How does a binder get a grip on a surface made largely of loops, where greasy side chains sit among acidic ones and bare backbone? That was the problem posed by this site on thioredoxin from Actinomycetota. Covering the nonpolar groups can pay, but any polar group stripped of its water needs a new partner.

The target had this sequence: MKNVTTDSFQADVLEADKAVLVDFWAEWCGPCRAVGPILEQIDGETDKLDVVKVNVDENPDLAMRYGITSIPAMKVFVGGEVKKELIGAKPKAALEADLAAFL

The starting design was a helical minibinder of 90 residues: NEEEEEEERDLKILKWRARMFLQALYEYRDPVISEKIRRIFKKLAKKMKKVSKKNKKKLKLVLAIQKLIKTKLDKKVIDKMIKITKKIIQ

Predicted structure:
């Protein structure tokens, strides 16, 4: 899963040709570490969606720009715009149901 | 002016970092204390300190948190840090 930063966000997320799911996380966040492997499975099971991660401790400006007030938080970007928001850890089936339009 | 804009930006970042610290305190409110948890709290408090230096009231609150992190991190100390962190967010 690609690590995206403030410096790479424009190219890797906003200018991407595919839908991009951005996983906002931090090392201290236990539920974030549970969600990451699930998102990696989903990423490997489809060509329609790319999954990337942003460390909020290292990139507070991105997290603040997109209104992140708790983690894990996930946002789906299409054409540079947020089209879906997910908050909190969920089982794979629930995440797939929430993401169905992009899978 | 530029100095006032920087102070307002630092305050916004401080409050945002305090919200993240508050979430971490709730996650690790368990009375089992490890050195890993103390190191996490120290790192987060240091990031708050960096953006609190120009706000005397908020800096005092962050310094109080740093002192508490160095003590025995039992439930009473965690709850005290939660209370202080909420004041930083206000």

Every structure and effect on binding here was computed, and none was measured.

In the starting model, the binder's first helix ran from a hydrophobic patch around target Pro60 and Met64 to the loops carrying target Trp28 and Ile71. Its second helix also leaned on that tryptophan.

The first candidate combined Gln23Trp and Glu27Asn in the first helix. Binder Gln23 had rested against target Trp28 and Ser70 and hydrogen-bonded to the Ile71 backbone, while binder Glu27 had touched target Cys29 and bonded to the Gly30 backbone. Predicted affinity after these substitutions stood far below that of the starting design. No reliable bound arrangement emerged. Lost backbone bonds were a plausible cause, though the two effects could not be separated.

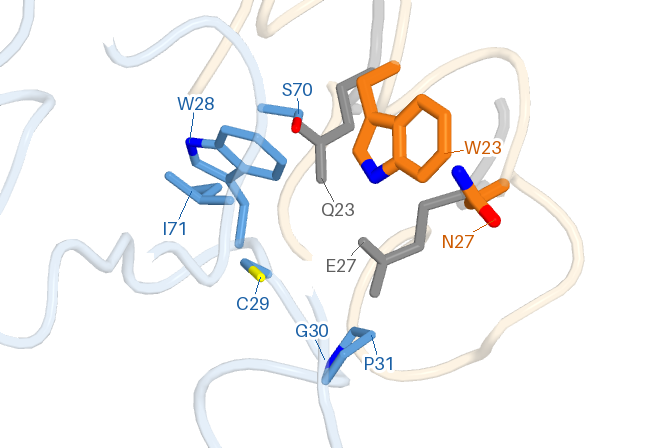
Gln23Trp and Glu27Asn are overlaid on the earlier pose, with old side chains gray, new ones orange, and target residues, including Trp28, Gly30 and Ile71, blue. Dashes in these pictures mark polar contacts in a single prediction; the text follows the consensus of the predictions, so the two can differ.

Next came Met20Val, at a first-helix methionine that lay against target Trp28 and Thr69. Modelled binding strength for this variant seemed lower than for the starting design. Valine kept the tryptophan contact but lost the threonine, which suggested that a short, branched side chain lacked the necessary reach.

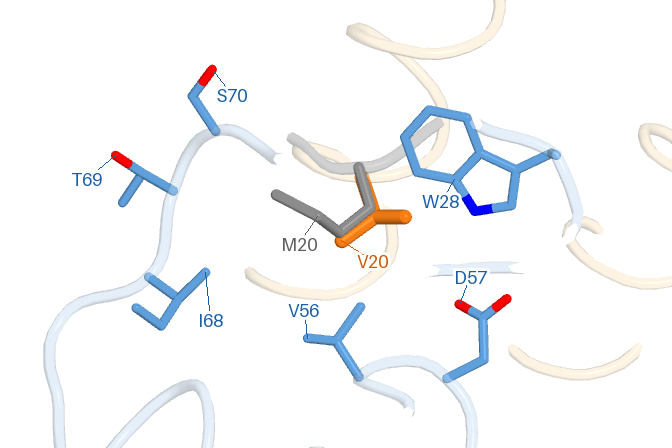
Met20Val is shown with target residues including Trp28 and Thr69.

Arg17Leu and Ile40Asn changed both contacting helices. Binder Arg17 had bonded to the backbone of target Asp57 and leaned on Pro60, and binder Ile40 had touched target Trp28. Together, these interface substitutions were predicted to strongly disfavor binding. Leu17 found no lasting partner, and Asn40 only grazed target Glu27 and Trp28. Binder Leu44 also left the tryptophan, although binder Lys47 gained a bond to the Asp57 backbone. That gain apparently could not repay the losses.

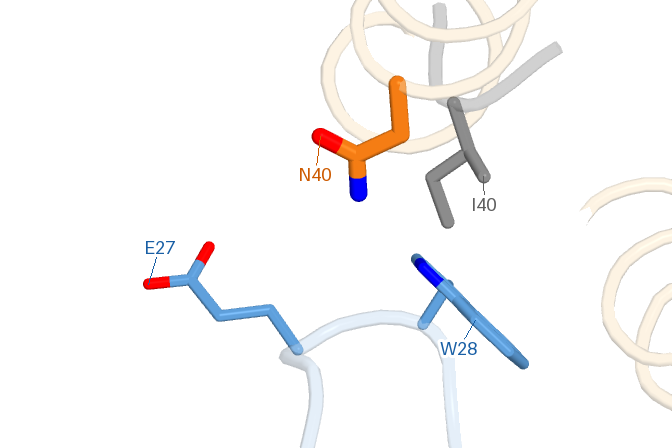
Ile40Asn is shown beside target Glu27 and Trp28.

Lys83Asp reversed a charge in the fourth helix, at a position with no stable target contact. Computed affinity afterward stood about level with that of the starting design. The aspartate also stayed clear of the target, probably explaining the indifference, and it was not kept.

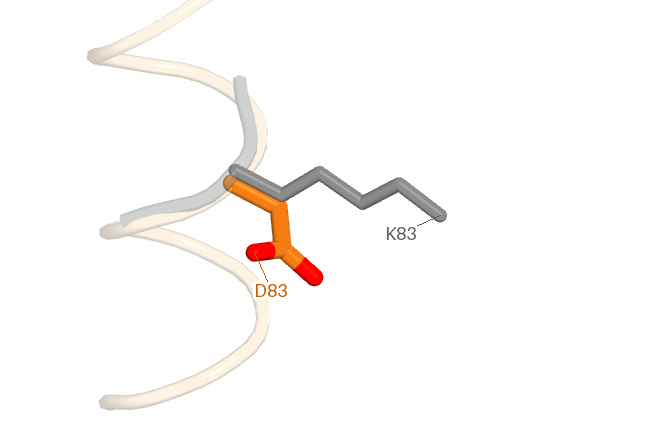
Lys83Asp is shown with no target residue near enough to draw.

Ile13Met replaced a first-helix residue that touched target Met64. Predicted binding strength seemed level with that of the starting design. Methionine reached target Pro60 as well as Met64, and binder Gln23 settled against target Ile71, but binder Arg17 lost its backbone bond. The gains and the loss may have cancelled, and isoleucine stayed.

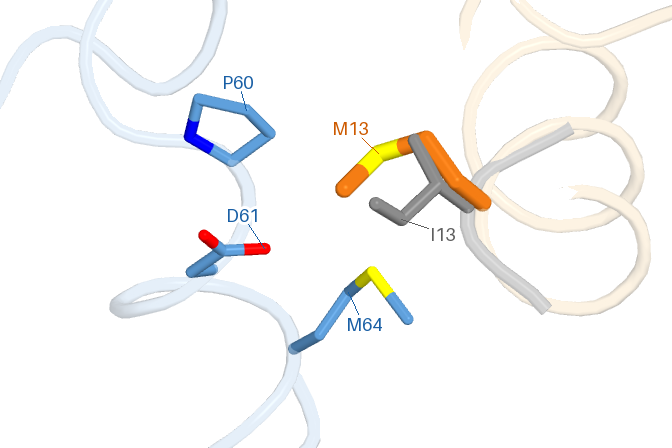
Ile13Met is shown with target Pro60, Asp61 and Met64.

Tyr26His and Lys36Glu altered residues of the first and second helices, neither in sustained contact with the target. The pair had a roughly neutral influence on predicted binding. Neither replacement engaged the target, and neither was carried forward.

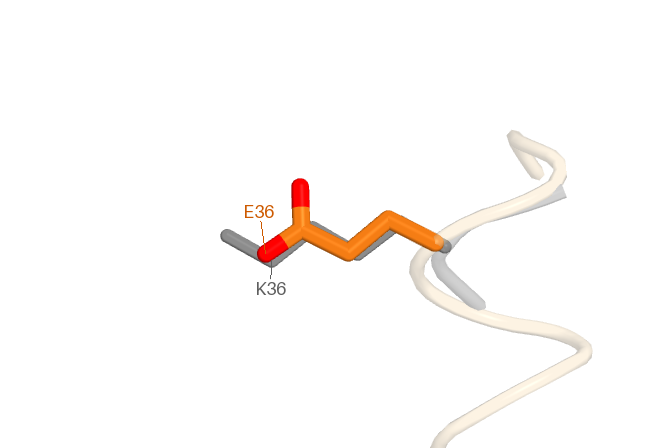
Lys36Glu is shown with no target residue within drawing distance.

Arg17Val and Glu27Met put nonpolar side chains where the binder had bonded to the backbones of target Asp57 and Gly30 and touched Pro60 and Cys29. Expected affinity stood far below that of the starting design. The binder could not be placed with confidence, perhaps because neither new side chain could supply those hydrogen bonds.

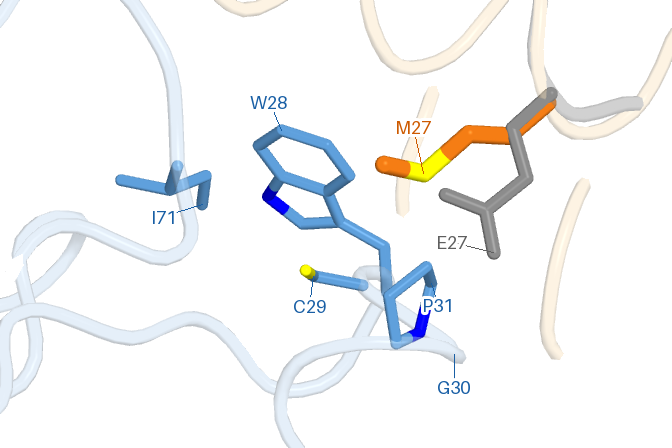
Glu27Met is shown with target residues including Trp28, Cys29 and Gly30.

Arg17Thr came with Tyr28Leu. The arginine had met target Asp57 and Pro60, while binder Tyr28, in the loop after the first helix, had bonded to the backbone of target Trp28. Modelled binding strength seemed far lower than for the starting design. With no trustworthy complex to inspect, I could only infer that threonine was too short to stand in for arginine, that leucine suited the loop poorly, or both.

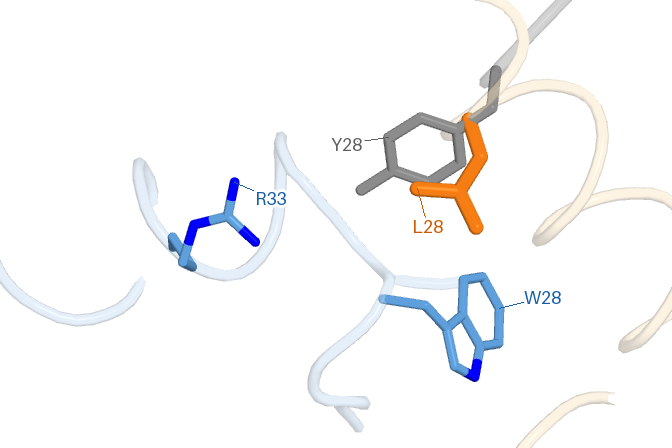
Tyr28Leu is shown with target Trp28 and Arg33.

Arg17Phe and Met20His put rings in place of flexible chains, one touching target Asp57 and Pro60, the other Trp28 and Thr69. This change within the binding region was predicted to disfavor binding heavily. The bound geometry was again uncertain, and rigid rings may have fitted badly. Arg17 looked valuable, but it had always been replaced alongside another interface residue.

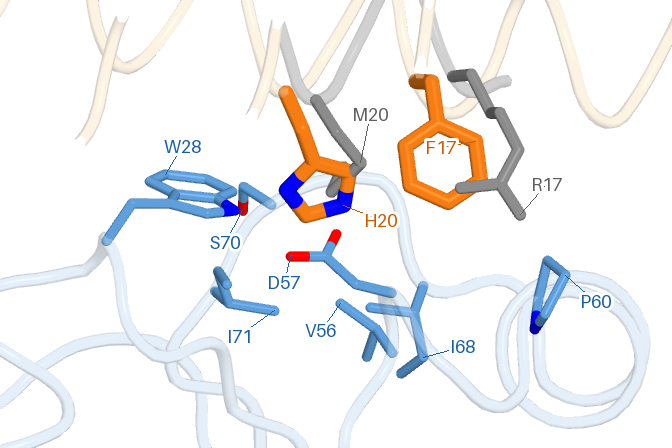
Met20His and Arg17Phe are overlaid on the earlier pose near target residues including Trp28, Asp57 and Pro60.

The next candidate carried Lys47Arg and Leu61Glu. Binder Lys47, in the second helix, had only brushed target Asp57, and Leu61, in the third, had no regular target partner. Predicted affinity stood above that of the starting design, making this the best design so far. Arg47 now lay against Asp57, and binder Gln23 added packing against target Ile71. Arginine's broad, positively charged end plausibly suited the acidic residue, though Glu61 may also have contributed. Both substitutions were carried forward.

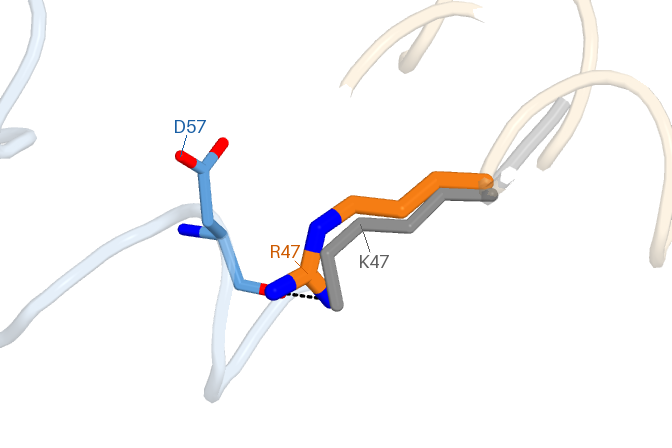
Lys47Arg is shown beside target Asp57.

On that background came Tyr28His and Ile65Leu. The binder's tyrosine had bonded to the target Trp28 backbone, while its third-helix isoleucine had no stable target contact. Computed binding strength seemed far lower than for the best design so far. His28 only skimmed the tryptophan. Binder Lys36 gained contact with it, but binder Leu44 and Arg47 lost their holds on target Trp28 and Asp57, respectively. Losing the loop's hydrogen bond may have shifted the second helix, although Leu65 could have played a part.

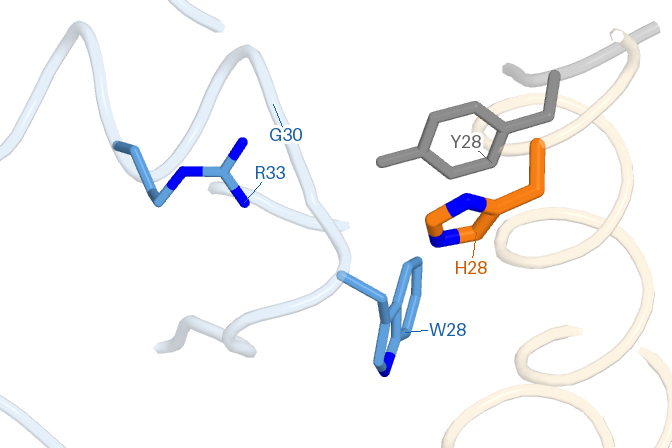
Tyr28His is shown with target Trp28, Gly30 and Arg33.

Gln23Leu changed only the glutamine that touched target Trp28, Ser70 and Ile71 and bonded to the Ile71 backbone. This interface substitution was predicted to sharply disfavor binding relative to the best design so far. No dependable complex was found. Leucine offered similar bulk without an amide, so the backbone bond probably mattered, a reading that also fitted the earlier tryptophan at this position.

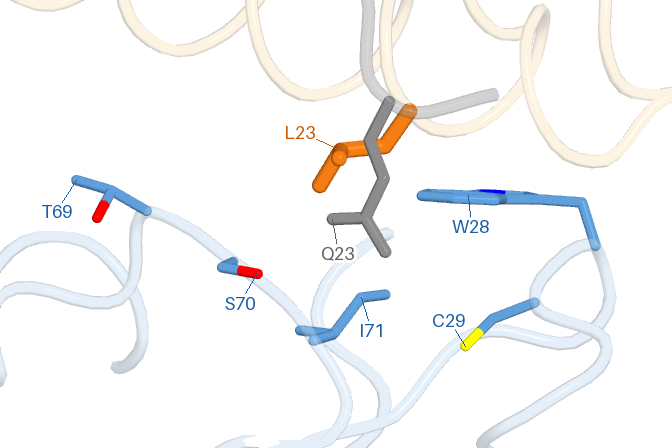
Gln23Leu is shown with target residues including Trp28, Ser70 and Ile71.

Ala24Met and Glu27Gln followed in the first helix, where the alanine had touched target Trp28 and the glutamate had met Cys29 and the Gly30 backbone. Expected affinity stood about level with that of the best design so far. Met24 stayed on the tryptophan, and Gln27 kept Cys29 while bonding to the Trp28 backbone instead. Among other shifts, binder Tyr28 gained packing on the tryptophan as Met20 and Leu44 lost theirs. It looked like an even trade, and the pair was not kept.

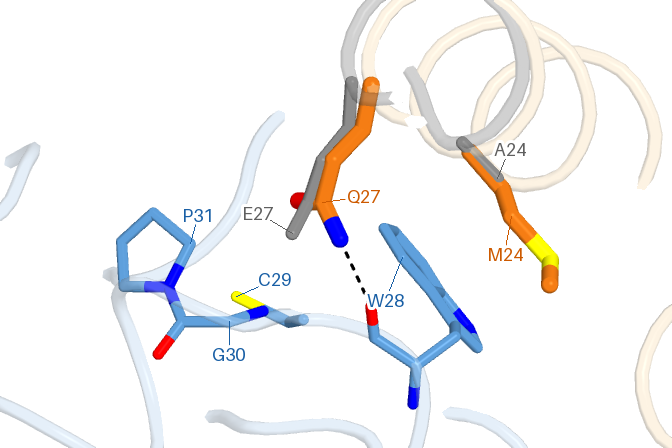
Glu27Gln and Ala24Met are shown with target Trp28, Cys29, Gly30 and Pro31.

Trp16Phe shrank a first-helix ring that sat on target Val56, Pro60, Ala63 and Met64 and bonded to the Ile68 backbone. Predicted binding strength seemed higher than for the best design so far, and the substitution was kept. Phenylalanine gave up the hydrogen bond but retained the hydrophobic contacts, while binder Met20 newly reached target Val56 and Ile71. The smaller ring may have let the neighboring methionine settle closer.

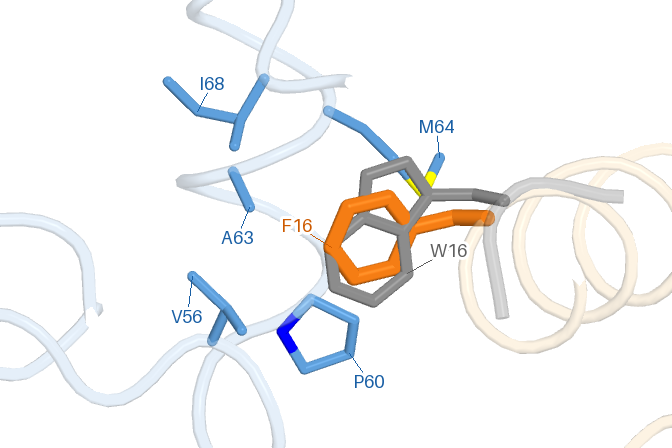
Trp16Phe is shown with target Val56, Pro60, Ala63, Met64 and Ile68.

Tyr28Asn and Leu44Asn replaced the loop residue that bonded to the target Trp28 backbone and a second-helix residue that leaned on the same tryptophan. Together they were predicted to favor binding, giving a new best design so far. Asn28 preserved the backbone bond, as histidine had not, and Asn44 hydrogen-bonded to target Asp57. Binder Glu27 moved from target Cys29 to Trp28, and binder Ile40 reached target Glu27. Meanwhile, binder Met20 lost target Ile71, and Arg47 lost a bond to the Asp57 backbone. The small amides probably suited these polar groups, but neither could be credited alone.

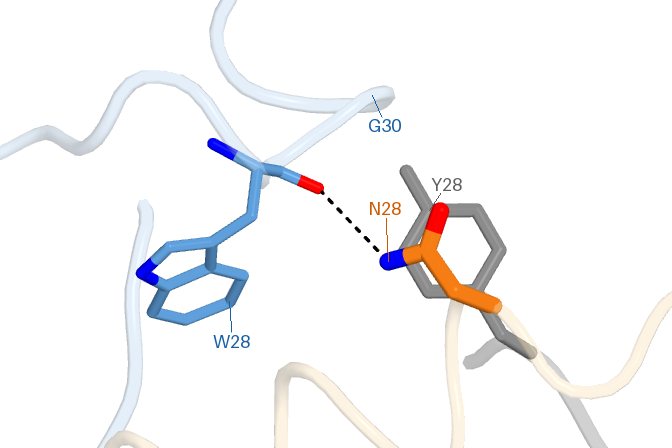
Tyr28Asn is shown with target Trp28 and Gly30.

Glu35Pro altered a second-helix residue with no persistent target contact. Computed affinity stood about level with that of the best design so far. Proline made no lasting contact either, and although binder Lys36 came near the similarly charged target Arg33, there was no evident net cost. The substitution was not adopted.

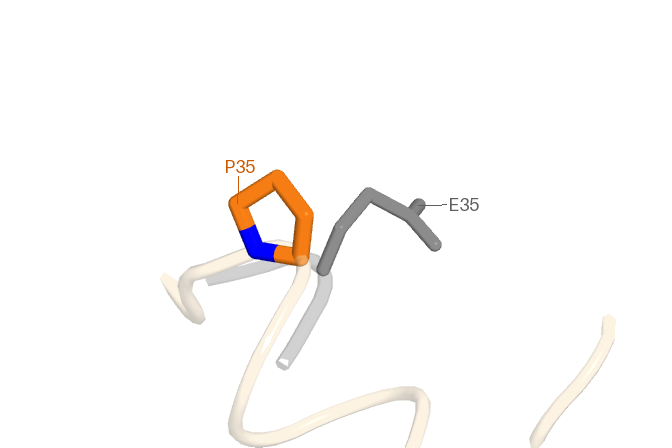
Glu35Pro is shown with no target residue close enough to include.

The best design overall thus carried Trp16Phe, Tyr28Asn, Leu44Asn, Lys47Arg and Leu61Glu. It was predicted to bind far better than the start, with a confidently modelled interface.

Its sequence was: NEEEEEEERDLKILKFRARMFLQALYENRDPVISEKIRRIFKKNAKRMKKVSKKNKKKLKEVLAIQKLIKTKLDKKVIDKMIKITKKIIQ

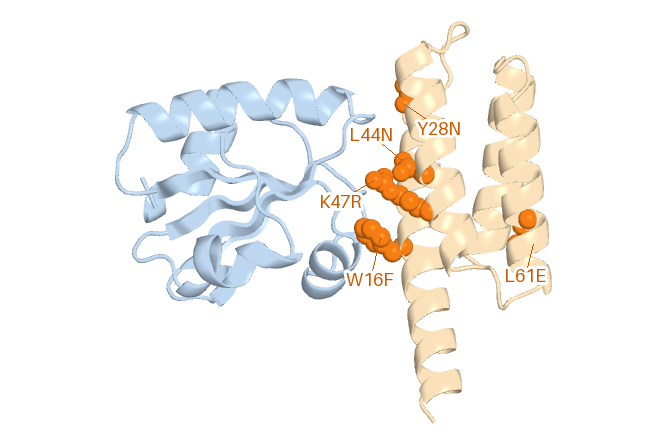
The final complex is shown with the target pale blue, the binder pale orange, and side chains that differ from the start as orange spheres.

So what did this target want? The predictions favored nonpolar cover for the patch around target Pro60 and Met64, from binder Ile13 and from phenylalanine in preference to tryptophan at position 16. Around target Trp28 they favored a long, flexible Met20, supported by Ala24 and Ile40. They also favored polar side chains able to meet the target's backbone: Gln23 most clearly, with Arg17 and Asn28 supported only by paired substitutions. Beside target Asp57, the favored design offered Asn44 and Arg47, each also introduced in a pair.

The predictions argued against shortening binder position 20 to valine or making position 23 hydrophobic and, less directly, against giving up the arginine at 17 or the hydrogen bond at 28. At binder position 27, only glutamate and glutamine appeared in candidates that held their ground.